# Reshaping a nanobody against a DUF1883 domain-containing protein

The surface covered by this nanobody centred on a loop of a bacterial DUF1883 domain-containing protein, where positively charged side chains lay among tyrosines. All structures and outcomes here were computed rather than measured, with each mutation judged by how a structure prediction model rated the interface.

Target sequence: MNHLNNEFDADAGDVAEVTLDRAANVLLMDSSNYDNYKQGRKYRYYGGYATKSPVRLAVPKHGHWHVVVDLGGGPGQVRASTRLLSGASV

Starting nanobody: EVKLVESGGGLVQPGGSLRLSCAASGFTFSSYDMGWYRQTPGKQRDLVADIRPNGTKFYGDSVKGRFTISRDNTKNTVYLQMNSLKPEDTAVYYCAAEDGWDDDEDYWGQGTQVTVSS

Predicted complex (target, then binder):
């Protein structure tokens, strides 16, 4: 499936802030679930279809994470940027 | 209170068909991924089928082409159509409601027995 992938290391409580130019699926997943996503296998994720920007997704634990933006196989393109905000919730 | 109630299990001959239903209440059904899993004694639960709110479906390899998952958001119900049943499909079938990346927050039904035997 065509998609955007932005990956980063982060800690629990960090926030991925995703800016979109149109509605899209915005999904946060770990590396093993991103591998499943790429292979068309069932994957676990946080987030979903977003109609407003920016989208904020809390990182649930320390690790390597992927923010995936897709259109669910639908036509068109989406532009997205991701920034990682340090959690003030330490 | 979240409730998932499976029905439609039973005894069926090889090659037969069954349709399982899972009636859901106590949560916003249309926003959850819904799934069917199965378990035989002494083994882990295996994915049978999963369906997203947008209609995207996933199947376990052993049931592709034989089983079909569907959902009806107006009835808060998820279905599993099981065709060409084999003795290996004998198991307890569980409905699950899944939200988020972590399975600690999943909800499960009590299960319905499917037995495929002559």
């Amino acid at each position: 499936m065509n998609h955007l992938n932005n990956e980063f290391d982060a800690d629990a409580g960090d926030v991925a802030e995703v800016t979109l130019d149109r509605a899209a699926n915005v999904l946060l997943m770990d590396s093993s679930n991103y591998d499943n996503y790429k292979q068309g296998r069932k994957y676990r994720y946080y987030g979903g279809y977003a109609t407003k920007s920016p989208v904020r997704l809390a990182v649930p634990k320390h690790g390597h994470w992927h923010v995936v933006v897709d259109l669910g196989g639908g036509p068109g393109q989406v532009r997205a940027s991701t920034r990682l905000l340090s959690g003030a919730s330490v | 209170e979240v409730k998932l109630v499976e029905s439609g299990g039973g005894l069926v001959q090889p090659g037969g068909s069954l349709r399982l239903s899972c009636a859901a209440s106590g949560f916003t059904f249309s926003s959850y991924d819904m799934g069917w899993y199965r378990q035989t004694p002494g083994k882990q639960r295996d994915l049978v089928a999963d369906i997203r709110p947008n209609g995207t479906k996933f199947y376990g390899d052993s049931v592709k082409g034989r089983f079909t998952i569907s959902r009806d958001n107006t009835k808060n119900t998820v279905y599993l159509q099981m065709n060409s049943l084999k003795p290996e499909d004998t198991a307890v079938y569980y409905c699950a409601a899944e939200d988020g990346w972590d399975d600690d927050e999943d909800y499960w039904g009590q299960g319905t027995q499917v037995t495929v035997s002559s």

Residues are numbered sequentially along each chain, not by an antibody scheme. The target loop ran through G40, R41, K42, Y43, R44, Y45, Y46 and G47. In the starting model, the binder's CDR2 met its first half and CDR3 mainly its second. Binder framework residues Y37 and L47 contacted target K42, and D33 in CDR1 hydrogen-bonded to target Y45. Each variant was built on the running best and compared with it.

## CDR2 and CDR3 along the target loop

The F58L mutation in CDR2 was predicted to diminish binding. The phenylalanine had rested against target G40, R41, K42 and Y43, and with leucine the binder could not be placed confidently. A broad, flat ring may cover this stretch better than a smaller, branched side chain. The starting design remained the running best.

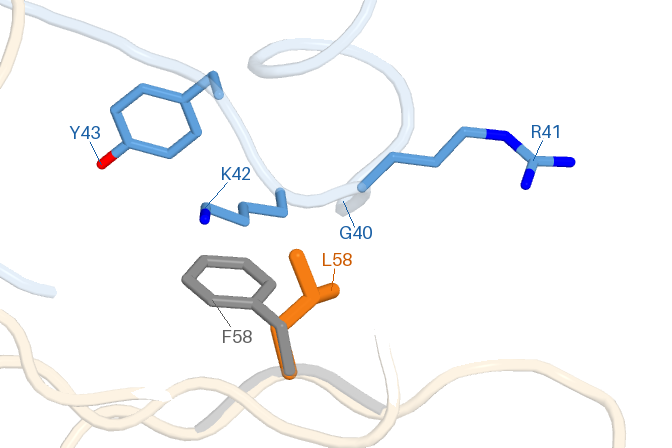
F58L, with the variant laid onto the earlier design's pose, showing the old side chain in gray, the new one in orange and target G40, R41, K42 and Y43 in blue. These views use one predicted model apiece and draw its polar contacts as dashes; the description keeps to bonds found in a majority of the models.

With G100I in CDR3, the modelled interaction got far weaker. The glycine backbone had hydrogen-bonded to target R44, and the variant had no reliable pose to inspect. Glycine fits tight spaces and backbone angles that isoleucine cannot, so crowding or strain was a plausible cause. G100 was kept.

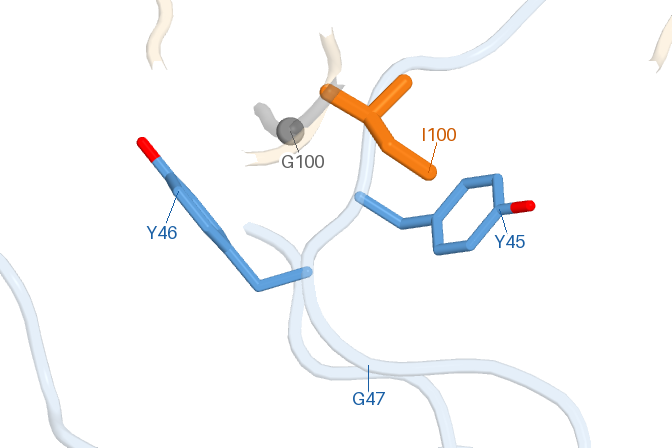
G100I beside target Y45, Y46 and G47.

One position along CDR3, the W101M variant was predicted to bind more tightly. Tryptophan had lain against target Y45, Y46, P60, K61 and W65, with a hydrogen bond between its backbone and that of Y45. Methionine gave up that bond and the P60 and K61 contacts, but kept the three aromatic neighbours and reached target M29, D30 and R44. Binder E98 also settled against target R44, while binder D102 lost its backbone hydrogen bond to it. The flexible methionine may have fitted this partly hydrophobic patch better than a rigid ring system. W101M was carried forward.

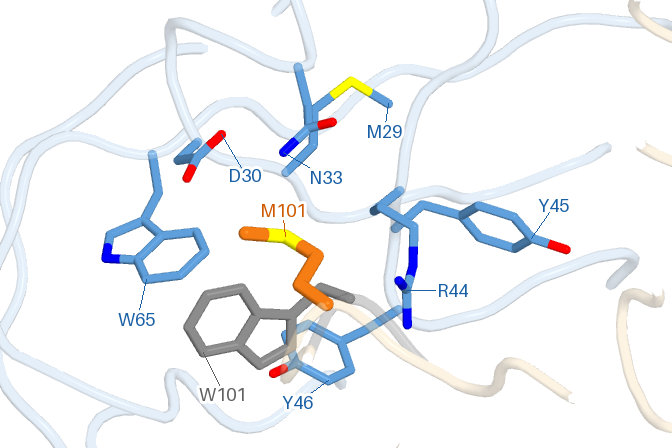
W101M among target M29, D30, N33, R44, Y45, Y46 and W65.

## CDR2 facing target K42, Y43 and Y45

R52I left predicted binding about the same. The binder's arginine had hydrogen-bonded to both the backbone and the side chain of target Y43 and leaned on Y43 and Y45, whereas isoleucine only grazed the two. Those bonds may have done little more than repay the cost of holding a long, charged side chain near a positive loop. The mutation was not adopted.

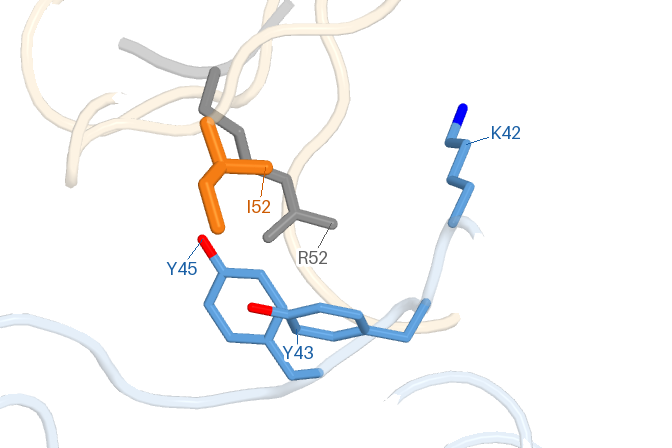
R52I near target K42, Y43 and Y45.

Proline at the same site, R52P, was expected to leave affinity essentially unchanged. It scarcely reached target Y45, and binder D33 lost its hydrogen bond to that tyrosine. This again suggested that the arginine's contacts brought little net benefit. The running best stayed as it was.

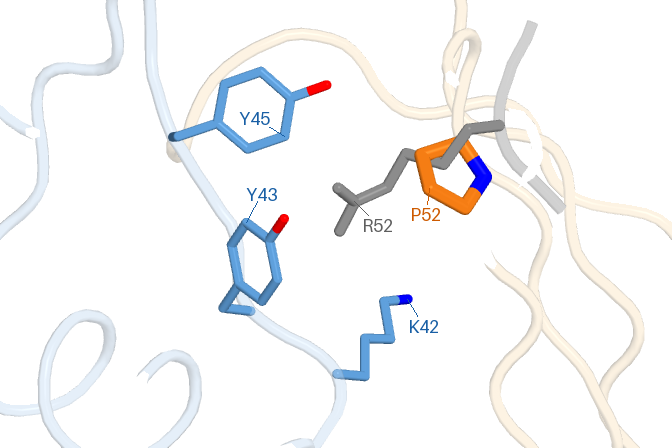
R52P near target K42, Y43 and Y45.

D50Y, nearby in CDR2, was expected to reduce affinity sharply. The aspartate had sat against target K42 and formed a salt bridge with it, and the tyrosine variant yielded no trustworthy pose. Tyrosine removed a negative charge and added bulk where binder Y37, L47 and E98 already surrounded the lysine, and either change could have been responsible. D50 was retained.

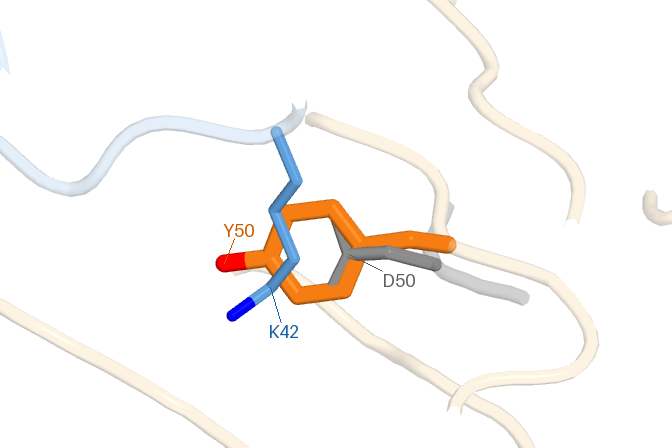
D50Y beside target K42.

## The CDR3 rim and the CDR2 aromatic contact

The modelled interaction got stronger with D99Y in CDR3. Both the old and the new residue merely brushed target R44, so the contacts did not explain the gain. An effect on the shape or charge of this very acidic binder loop was possible. D99Y joined W101M in the running best.

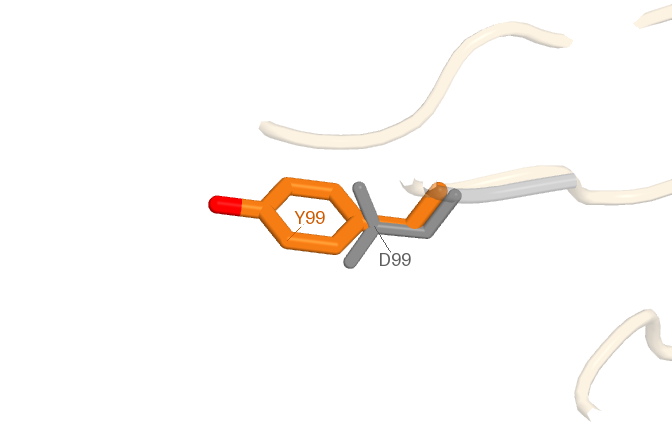
D99Y, with no target residue close enough to be drawn.

Back in CDR2, the F58Y variant was predicted to bind more weakly. In the running best, phenylalanine covered target R41, K42 and Y43. Tyrosine kept these and added G40, so the contacts offered no clear reason for the loss. Its hydroxyl may have been partly shielded from water without finding a hydrogen-bond partner. The mutation was dropped.

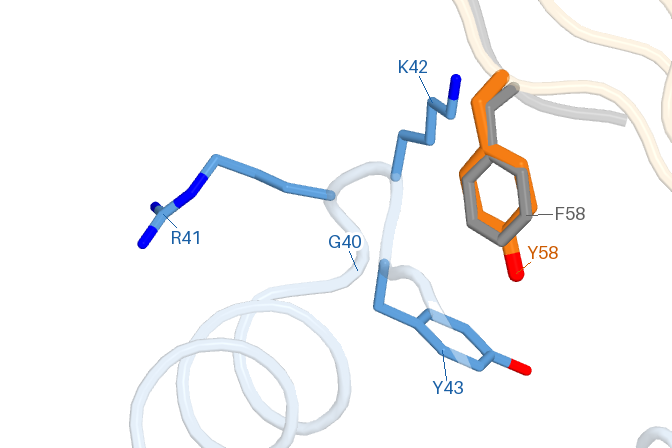
F58Y against target G40, R41, K42 and Y43.

F58L, now made on W101M+D99Y, was predicted to diminish binding greatly. This time a pose was available: leucine held on to target K42 but lost R41 and Y43. A new hydrogen bond from the backbone of binder Y99 to target R44 did not compensate. Together, the variants at position 58 suggested a preference for a plain aromatic ring, and F58 stayed.

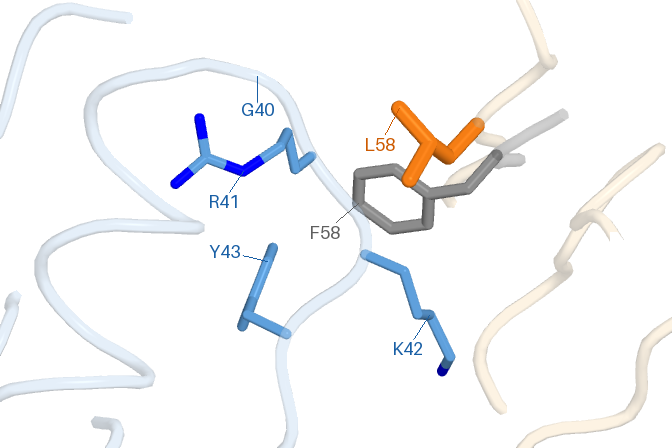
F58L against target G40, R41, K42 and Y43.

## Binder aspartates around target R44 and K42

D106V in CDR3 was expected to reduce affinity. The aspartate's salt bridge with target R44 gave way to a glancing contact, and binder E98 no longer rested on that arginine. The backbones of binder M101 and D102 gained hydrogen bonds to target Y46 and R44, respectively, but the charge pair apparently mattered more. D106 was kept.

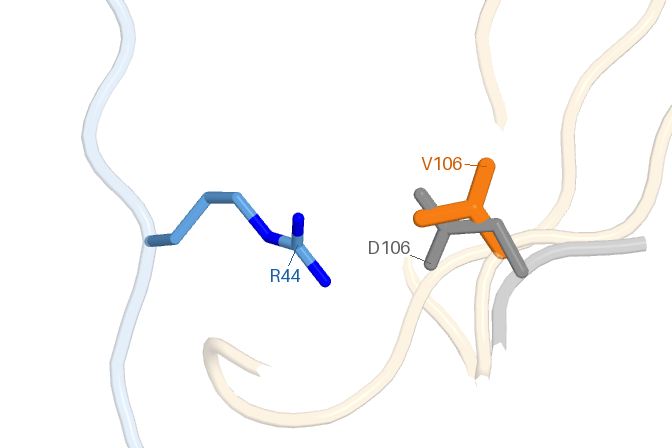
D106V beside target R44.

With D102I, also in CDR3, the modelled interaction got weaker. Aspartate and isoleucine each made only marginal contact with target R44 and Y46, and binder Y99 gained a backbone hydrogen bond to R44, leaving the loss unexplained by contacts. A polar residue may simply suit this peripheral position better. The running best was unchanged.

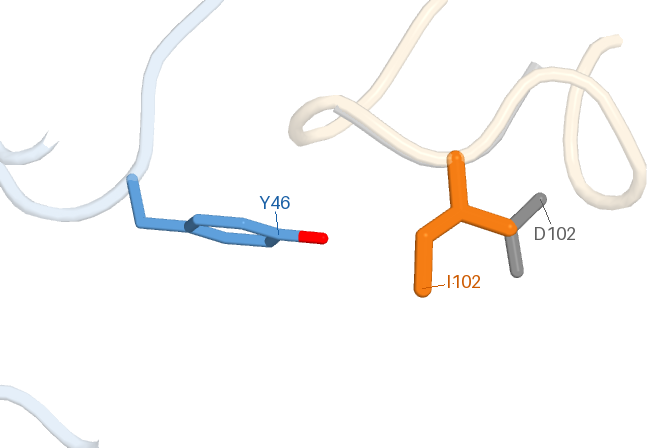
D102I near target Y46.

Repeating D50Y in CDR2, now on W101M+D99Y, gave a variant predicted to bind far more weakly. Once again, no dependable pose emerged without the aspartate that paired with target K42. The same result in two backgrounds supported a need for a small acidic residue here, although it could not separate size from charge. D50 stayed.

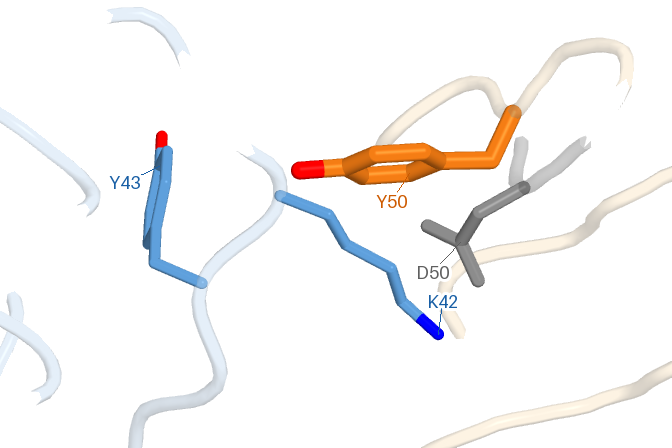
D50Y beside target K42 and Y43.

## CDR2 and CDR3 around the target's tyrosines

R52Q in CDR2 was predicted to boost binding. Glutamine kept a hydrogen bond to the side chain of target Y43 and still lay against Y45, while giving up arginine's other contacts with Y43. Binder M101 exchanged its packing against target Y45 for a backbone hydrogen bond to Y46. Isoleucine and proline had removed both the positive charge and the hydrogen bonds for no net change, so glutamine may have gained by shedding the charge while keeping a bond. The running best became R52Q+D99Y+W101M.

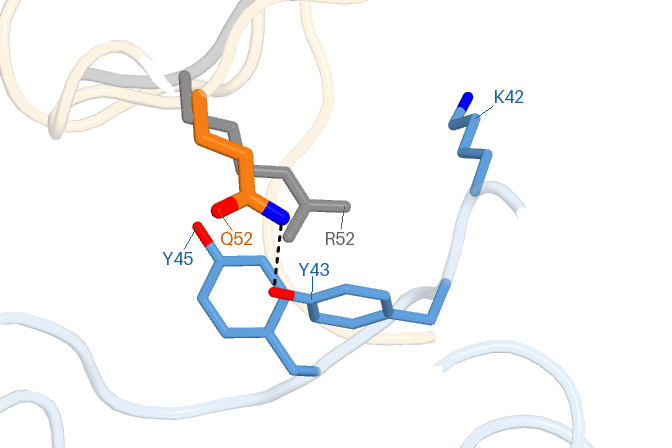
R52Q near target K42, Y43 and Y45.

The D106Y variant in CDR3 was predicted to bind more weakly. Tyrosine lay against target R44 but could not form the salt bridge. Hydrogen bonds appeared from binder Y99 to the backbone of target G47 and from the backbone of binder D102 to R44. Meanwhile, binder Q52 and E98 lost their packing against target Y45 and R44, respectively, and binder M101 lost its bond to Y46. As with valine, a neutral residue seemed a poor substitute for the charge, and D106 remained.

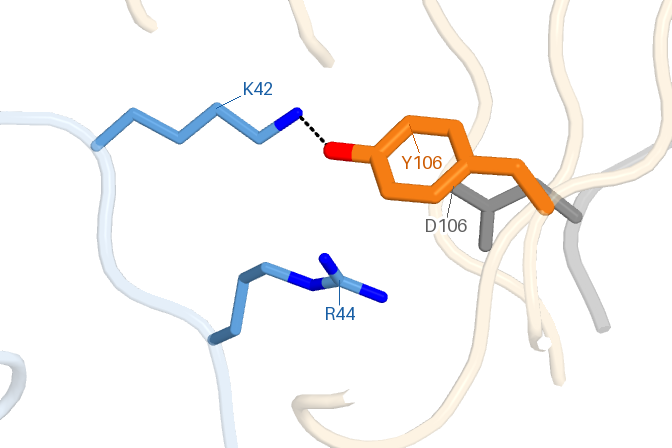
D106Y beside target K42 and R44.

N54M in CDR2 made no appreciable difference to predicted affinity. Asparagine had just skimmed target N25, whereas methionine rested on target Y49, and binder Y99 gained a hydrogen bond to the backbone of target G47. These added contacts at the edge of the site appeared to be worth little, and the mutation was not carried forward.

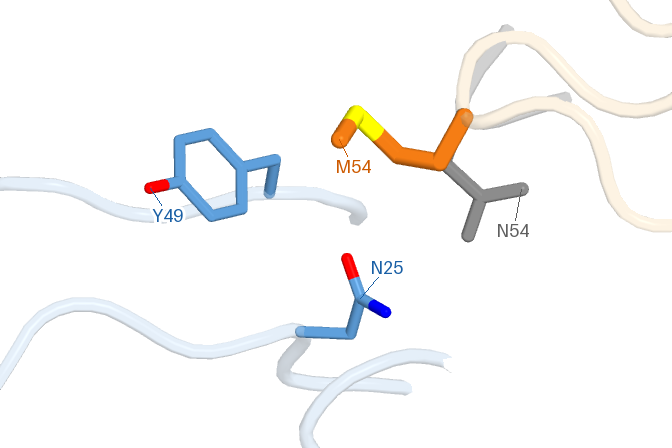
N54M with target N25 and Y49.

Q52M in CDR2 was expected to reduce affinity. Methionine lay against target Y43 and Y45 but lacked glutamine's hydrogen bond to Y43, and the salt bridge between binder D50 and target K42 also disappeared. Either loss could have contributed, which fitted the view that a neutral, polar side chain suited this position. Q52 was kept.

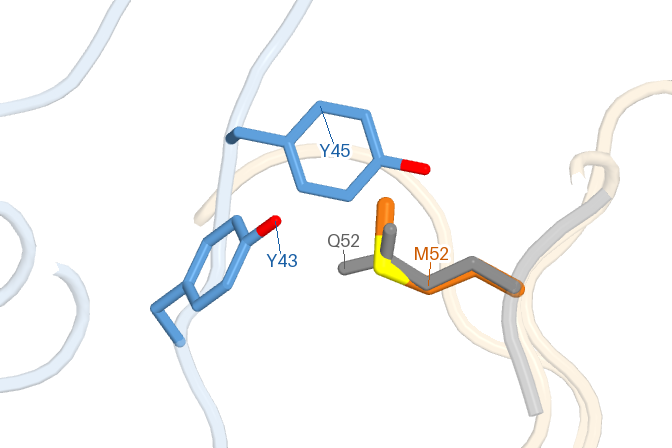
Q52M against target Y43 and Y45.

## The interface as a whole

The overall best design was R52Q+D99Y+W101M. It was predicted to bind far more tightly than the starting nanobody, and its interface was modelled with moderate confidence.

Final nanobody: EVKLVESGGGLVQPGGSLRLSCAASGFTFSSYDMGWYRQTPGKQRDLVADIQPNGTKFYGDSVKGRFTISRDNTKNTVYLQMNSLKPEDTAVYYCAAEYGMDDDEDYWGQGTQVTVSS

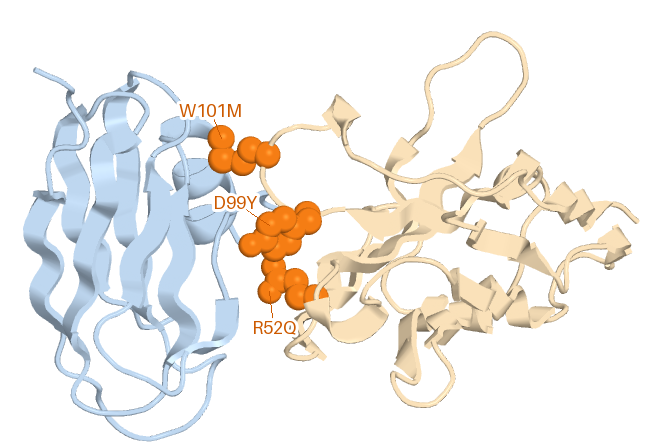
The whole final complex, with the target in pale blue, the binder in pale orange and the side chains changed by R52Q+D99Y+W101M as orange spheres.

The predictions favored a binder that met the target's positive charges with acidic side chains: D50 and E98 for target K42, and D106 for target R44. Binder Y37 and L47 also flanked K42, and binder D33 held target Y45, although these three and E98 were never varied.

Around those charge pairs, the preferred binder residues were phenylalanine at 58 to span target G40 to Y43, and a neutral hydrogen-bonding glutamine at 52 for target Y43. In CDR3, they were glycine at 100, whose backbone bonded to target R44 and Y45, and flexible methionine at 101 for the patch around target M29, Y46 and W65. Tyrosine was favored over aspartate at 99, for reasons the contacts left open.

The predictions argued against tyrosine at binder position 50, uncharged replacements at 106, a bulky branched residue at 100, isoleucine at 102, and either leucine or tyrosine at 58. Extra packing alone did not raise predicted affinity, and it was a poor trade wherever it cost a salt bridge to target K42 or R44.